# Nanobody designs against ThiS

The target was the thiamine biosynthesis protein ThiS from unclassified Spartobacteria.

Target sequence: MIEIFLNGERRALPSVHTISDVVTALGLVPPMILIEHNGTALRRSEWPSTSISDQDRLEILQVAAGG

Starting nanobody, numbered sequentially along the chain: EVQLVESGGGLVQPGGSLRLSCVGSGRSILFYTMGWYRQAPGQEPEFLARIAGNGVIDYADSVKGRFTISRDLAKSTVYLQMDYLKPEDTAVYYCNAEDLLYNTEAWGQGTQVTVSS

The two are predicted to dock like this:
């Protein structure tokens, strides 16, 4: 169990280790979101290899599927 | 925010089938985990089925094998196919949209299902 700041709100997440795990746990559709982790915009290909830690800041924006 | 409207309820004999529909408008249903719940008079609401934006499906044990959740994204609609209906399935059925990113939810108005001889 880790606690992060998701879009400025505290969120406790069980059993997550990578950005990909968070996307899956939240039921999100990868082409419809953009992610910034601790101030760094991530490409989708970076999500499986980017670790998430307690107290990290994650910004997720939902966008229309246009790209 | 998403607005939800259920339809397809009615009176059906035991052993029969119904398909409930839930049409979403305002925001894409892909942003939500969509679900079905029911409530009989004097009882707490009961979770039945859900489908996440990414397509992962979950069912309550009480309805597994008889109820099937599905969606048609082009029509912005989530369905609950209910087979082998029993009198115990009599309830108001509600569609729910949960935004797990922001921890918010929206509900439809409900549709009555009555299973009776």
């Amino acid at each position: 169990m880790i606690e992060i700041f998701l879009n400025g709100e505290r969120r406790a997440l069980p059993s997550v280790h990578t950005i990909s795990d968070v996307v899956t746990a939240l039921g999100l559709v990868p082409p419809m979101i953009l992610i910034e982790h601790n101030g760094t915009a991530l490409r989708r290909s970076e999500w499986p290899s980017t670790s998430i830690s307690d107290q990290d800041r994650l910004e997720i924006l939902q966008v229309a599927a246009g790209g | 925010e998403v607005q939800l409207v259920e339809s397809g309820g009615g009176l059906v004999q035991p052993g029969g089938s119904l398909r409930l529909s839930c049409v979403g408008s305002g925001r894409s249903i892909l942003f939500y985990t969509m679900g079905w719940y029911r409530q009989a008079p004097g009882q707490e609401p009961e979770f039945l089925a859900r489908i996440a934006g990414n397509g992962v499906i979950d069912y309550a044990d009480s309805v597994k094998g008889r109820f099937t959740i599905s969606r048609d994204l082009a029509k912005s609609t989530v369905y609950l196919q209910m087979d082998y209906l029993k009198p115990e399935d009599t309830a108001v059925y509600y569609c729910n949209a949960e935004d797990l990113l922001y921890n918010t939810e929206a509900w439809g108005q409900g549709t009555q299902v009555t299973v009776s001889s």

All structures were predicted, and each outcome came from comparing computed interfaces, not from measurement.

1. Y102T, in CDR3, ranked far worse than the starting nanobody, which served as the first baseline. The tyrosine had only grazed target N7, R11, I60 and Q62, yet with threonine the binder could not be placed reliably. Such light contacts did not explain so large a drop.

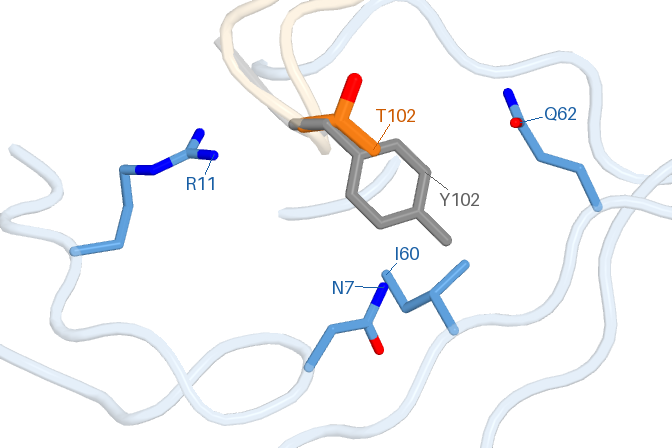
Y102T overlaid on the baseline pose, with the old side chain in gray, the new one in orange and target N7, R11, I60 and Q62 in blue. Here and below, any dashes link polar atoms that lie close in one sampled model; a bond that most other predictions lack is treated as absent in the text.

2. R27I in CDR1 with Y102F in CDR3 underperformed the baseline by a wide margin in silico. Binder R27 had formed a hydrogen bond with target Q62, which an isoleucine side chain cannot do, while phenylalanine kept the ring at 102 but lacked its hydroxyl. The binding mode became uncertain, and either mutation could have been responsible.

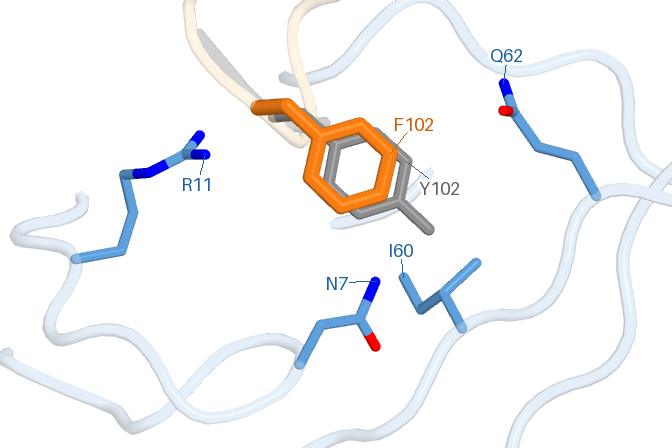
Y102F overlaid on the baseline pose, beside target N7, R11, I60 and Q62.

3. The CDR3 mutation L101V ranked far below the baseline. The leucine had rested against target L6, I60 and Q62, with its backbone hydrogen-bonded to target R11, and the valine design gave no dependable complex. Valine is also hydrophobic but shorter, so the starting interface may have relied on leucine's reach.

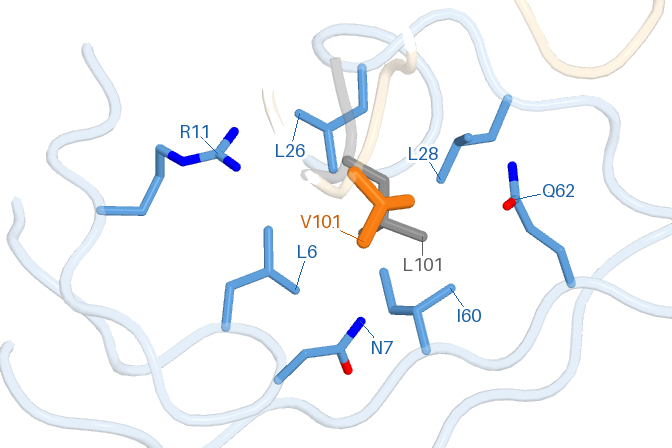
L101V overlaid on the baseline pose, among target L6, R11, L28, I60 and Q62.

4. F31M in CDR1 together with L100Y in CDR3 ranked worse. Binder F31 had lain against target M32 and Q62, while binder L100 had touched target L26 and bonded through its backbone to target R11. The design traded a flat ring for a flexible chain at 31 and added a bulky ring at 100. Its placement was uncertain, and the two effects could not be separated.

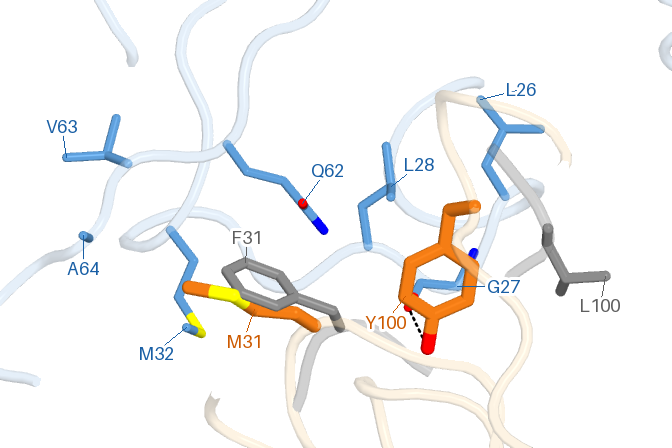
F31M and L100Y with target L26, M32, Q62 and neighbouring residues.

5. Combining G53N in CDR2 with Y102G in CDR3 gave a design that ranked far worse. Binder G53 had shared a main-chain hydrogen bond with target G27, and no clear docking remained after the mutations. A side chain at 53 may have crowded that close approach, or glycine at 102 may have loosened CDR3.

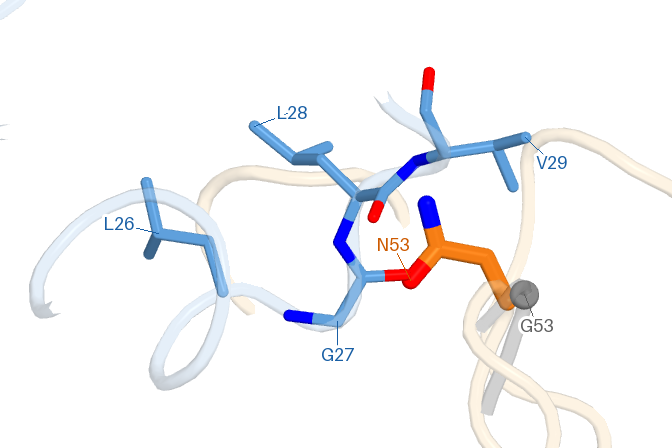
G53N overlaid on the baseline pose, near target L26, G27, L28 and V29.

6. L101Y strongly underperformed in silico. Leucine's contacts with target L6, I60 and Q62 gave way to an unreliable model of the complex. Tyrosine's large ring and polar tip were probably a poor match for this mostly hydrophobic patch on the target's strands.

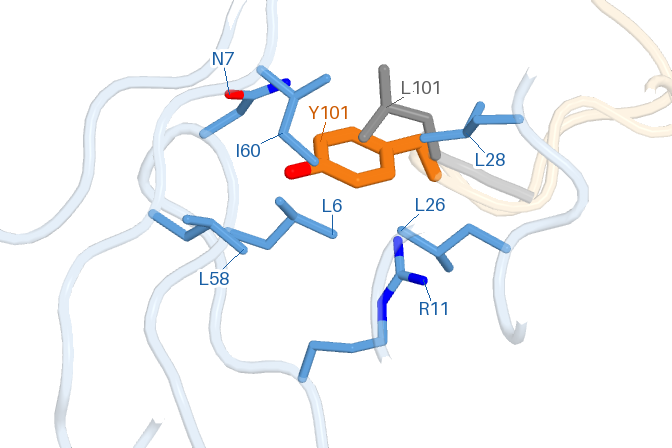
L101Y overlaid on the baseline pose, among target L6, L26, L28, L58 and I60.

7. With L30N in CDR1 and Y102I in CDR3, the design ranked far worse. Binder L30 had made hydrophobic contact with target V29 and M32, which offer little to a polar asparagine side chain. That mismatch could explain why no convincing complex emerged, but the ring at 102 was removed at the same time.

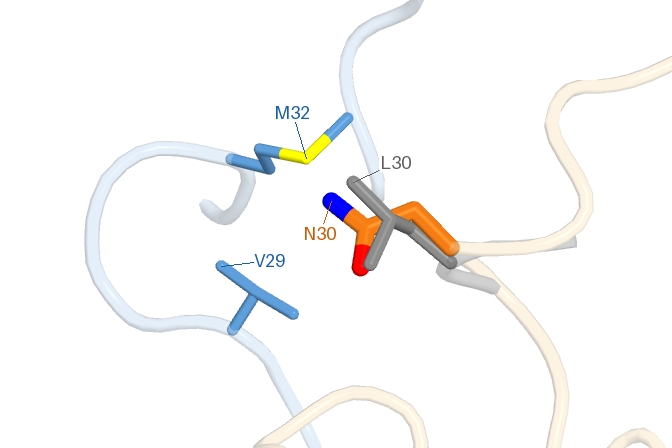
L30N beside target V29 and M32.

8. N103Q, in CDR3, fell far below the baseline in rank. The asparagine had made only glancing contact with target R11, and glutamine carries the same amide on a chain one carbon longer. The binder's position nevertheless became uncertain, for reasons the contacts did not reveal.

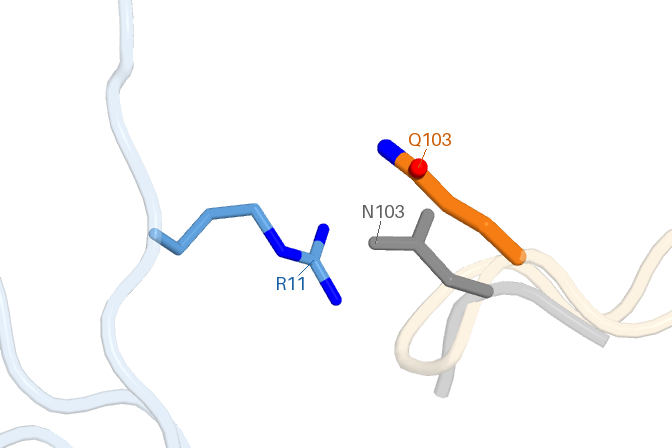
N103Q overlaid on the baseline pose, next to target R11.

9. R27P in CDR1 and G53D in CDR2 together ranked far worse. Binder R27 had hydrogen-bonded to target Q62, and binder G53 to the main chain of target G27, whereas the new design had no well-defined placement. Proline may have distorted CDR1, or aspartate may have put unwanted bulk and charge against a largely nonpolar target loop. The starting nanobody remained the baseline.

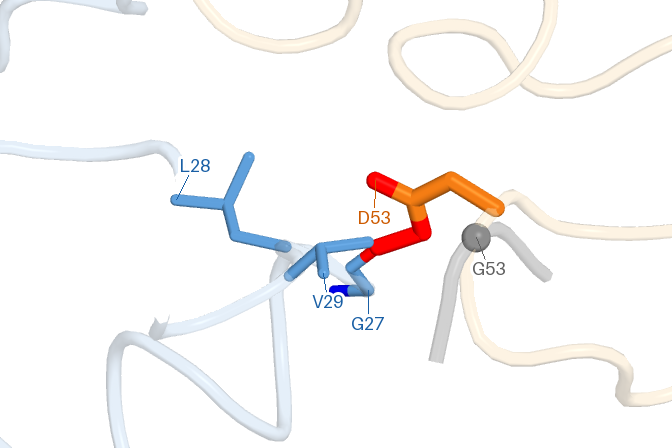
G53D near target G27, L28 and V29.

10. D99N, in CDR3, outperformed the starting nanobody in silico and became the new baseline. The aspartate had scarcely reached target Q62, whereas asparagine formed a hydrogen bond with it. A neutral amide of similar size can both donate and accept, which plausibly suited the glutamine better. Elsewhere, binder N54 gained a hydrogen bond to the backbone of target T24, and binder R27 lost its bond to target Q62.

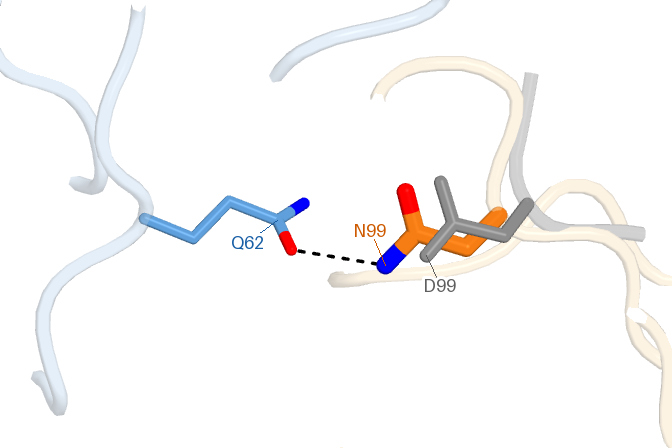
D99N beside target Q62.

11. L101V, now made on top of D99N, ranked better and was carried forward. Like leucine, valine touched target I60 and Q62, but it met target L28 in place of L6, and its backbone hydrogen bond moved from target R11 to N7. Binder Y102 settled against target Q62 and bonded to its backbone, while binder N54 lost its bond to target T24. The same mutation had ranked far worse in design 3, so its value depended on N99, which perhaps anchored CDR3 well enough for the loop to resettle around a smaller side chain.

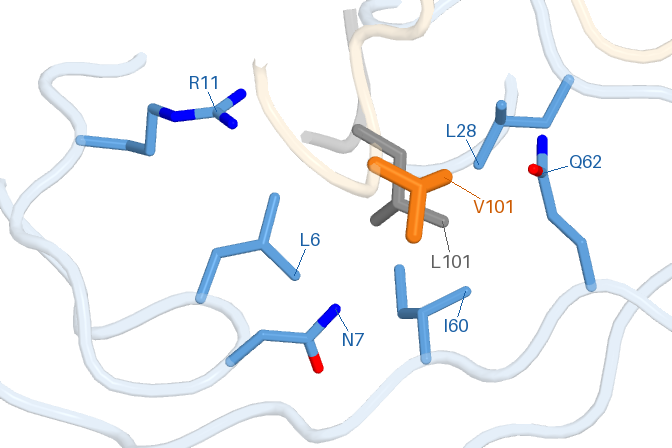
L101V among target L6, N7, R11, L28, I60 and Q62.

12. F31S paired with Y102L underperformed heavily in silico. In this baseline, binder F31 covered target M32, Q62, V63 and A64, and serine kept only the backbone hydrogen bond to Q62. Leucine at binder position 102 lost tyrosine's hydrogen bond and merely brushed target Q62. Losing the phenylalanine's broad contact was a likely cause, although it was not tested alone.

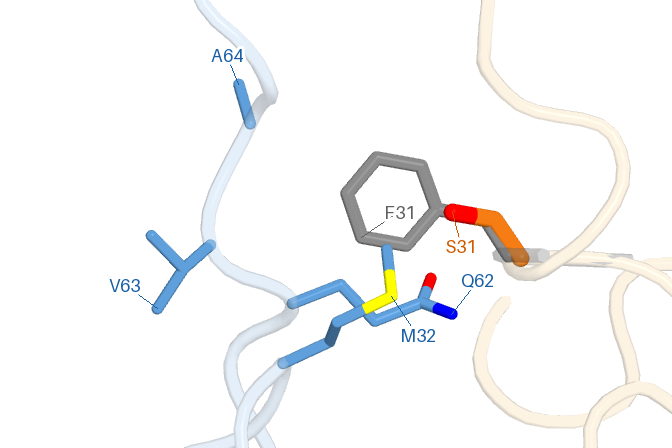
F31S with target M32, Q62, V63 and A64.

13. E98Q and L100M, both in CDR3, ranked better, and both entered the baseline. Binder position 98 had no consistent contact with the target before or after. Methionine at 100 did what leucine had done, lying against target L26 with its backbone bonded to target R11. The contacts therefore left the gain unexplained, though removing a charge or adding side-chain flexibility might have helped.

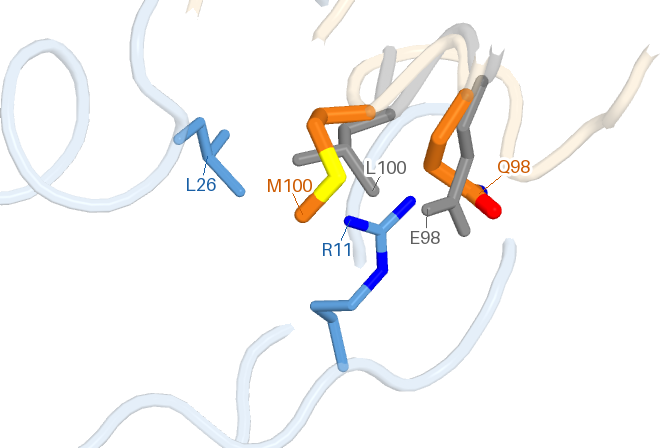
L100M and E98Q with target R11 and L26.

14. V101W ranked far worse than the updated baseline. There, valine fitted against target L28, I60 and Q62, with its backbone hydrogen bond now directed to target R11. Tryptophan left the binder without a reliable position, probably because its double ring was too large for that space.

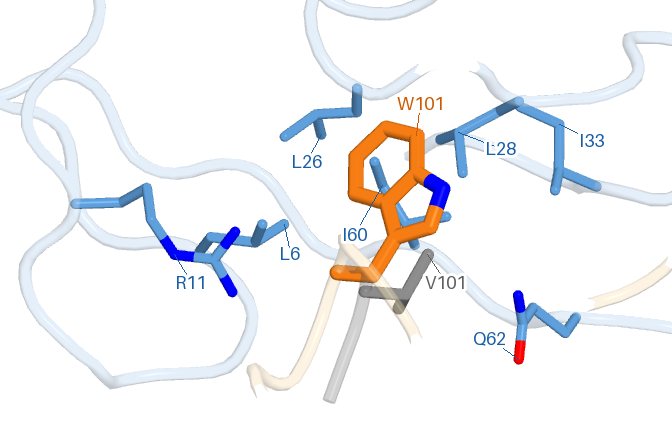
V101W overlaid on the baseline pose, among target L6, L28, I33, I60 and Q62.

15. Y102T, repeated on this baseline, ranked about the same and was not kept. Tyrosine's contact with target Q62 and its hydrogen bond to that residue's backbone disappeared, and threonine only skimmed target E9 and R11. The contrast with design 1 suggested that the revised CDR3 depended less on the tyrosine.

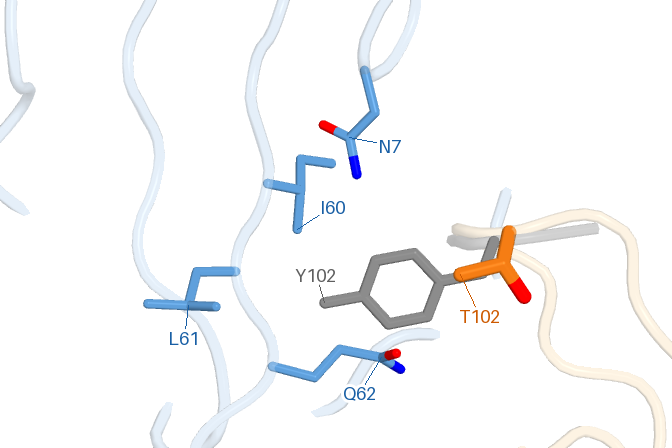
Y102T near target N7, I60, L61 and Q62.

16. A52P, in CDR2, left the ranking essentially unchanged, and the baseline retained alanine. Both residues sat against target G27. This contact appeared to accept either compact nonpolar side chain, with no evident benefit from proline's rigidity.

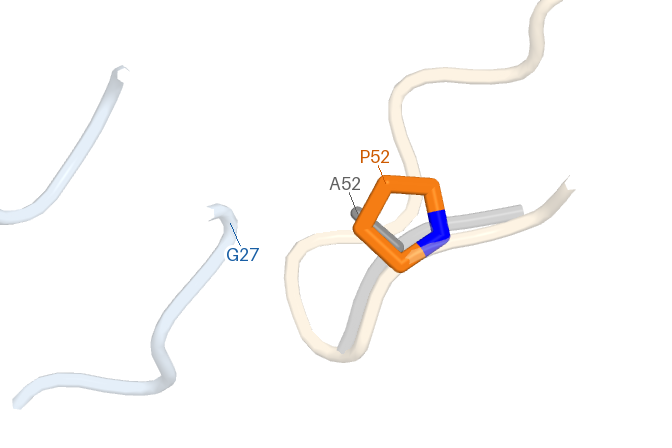
A52P beside target G27.

17. N99Q greatly underperformed the baseline in silico. Binder N99 had hydrogen-bonded to target Q62, but the glutamine design produced no trustworthy arrangement of the two proteins. Since the amide was preserved, the extra length probably misplaced it or disturbed the loop.

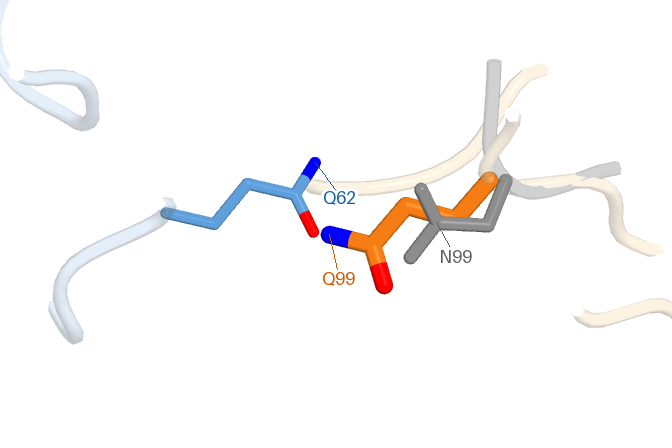
N99Q overlaid on the baseline pose, next to target Q62.

18. The design carrying V101Q ranked far worse. Valine had supplied a compact nonpolar surface to target L28, I60 and Q62, and with glutamine the docking was unresolved. Burying a longer, polar side chain among mostly hydrophobic residues was likely unfavourable.

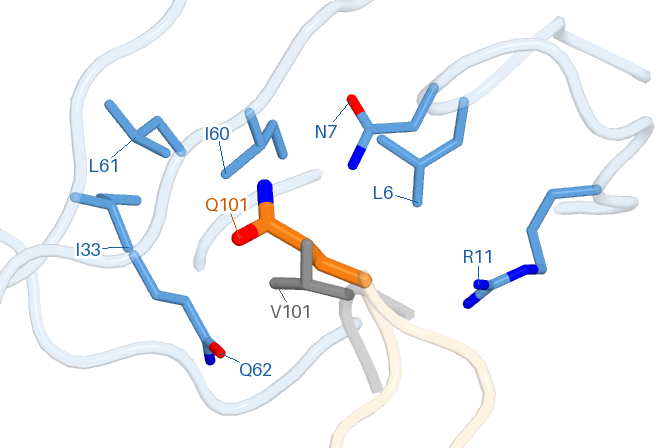
V101Q overlaid on the baseline pose, among target L6, I33, I60, L61 and Q62.

19. L30I in CDR1 with the reversion M100L in CDR3 ranked far below the baseline. Binder residue 30 still touched target V29 and M32, and binder residue 100 kept its contact with target L26 and its backbone bond to target R11. The unchanged partners did not account for the drop. Side-chain shape may have mattered at either position, or at both.

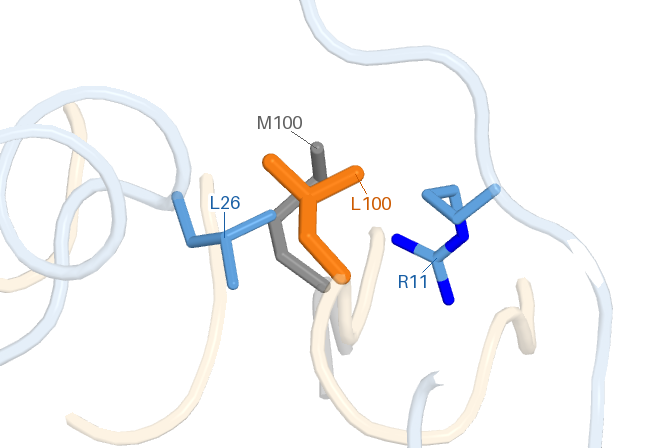
M100L with target R11 and L26.

The best overall was design 13, which carried E98Q, D99N, L100M and L101V, all in CDR3. It ranked far better than the starting nanobody, and its interface was predicted with confidence.

Final sequence: EVQLVESGGGLVQPGGSLRLSCVGSGRSILFYTMGWYRQAPGQEPEFLARIAGNGVIDYADSVKGRFTISRDLAKSTVYLQMDYLKPEDTAVYYCNAQNMVYNTEAWGQGTQVTVSS

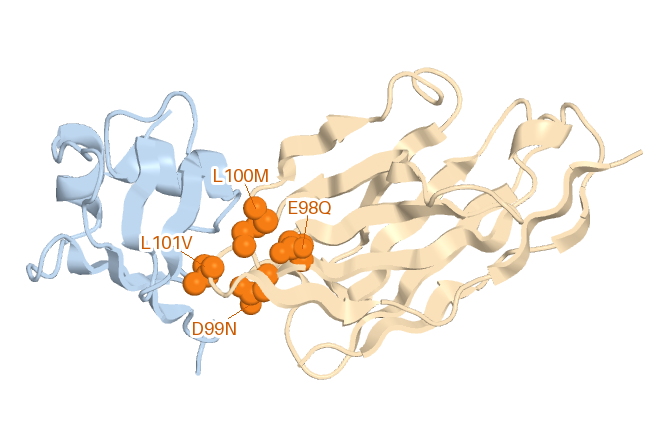
The final complex, with the target in pale blue, the binder in pale orange and the side chains changed by E98Q, D99N, L100M and L101V as orange spheres.

The predictions favoured a binder whose CDR3 engaged target Q62 and the nearby hydrophobic surface. At binder position 99 they preferred asparagine, a short neutral amide bonding to target Q62, over aspartate or glutamine. Position 101 called for a compact aliphatic side chain against target L28 and I60, with valine ahead of leucine only once N99 was present. Methionine at 100, against target L26, and glutamine at 98 were favoured as a pair.

Outside CDR3, the best predicted interface kept binder L30 against target V29 and M32, the ring of binder F31 across target M32 and Q62 to A64, and main-chain bonds from binder G53 and N54 to target G27. The case for leucine at 30, phenylalanine at 31 and glycine at 53 was less direct, because each was only changed alongside another mutation. In the best design, position 52 tolerated proline and position 102 tolerated threonine, although the starting nanobody had been very sensitive to Y102T and N103Q. The predictions argued most clearly against a large aromatic or polar side chain at 101 and a longer amide at 99.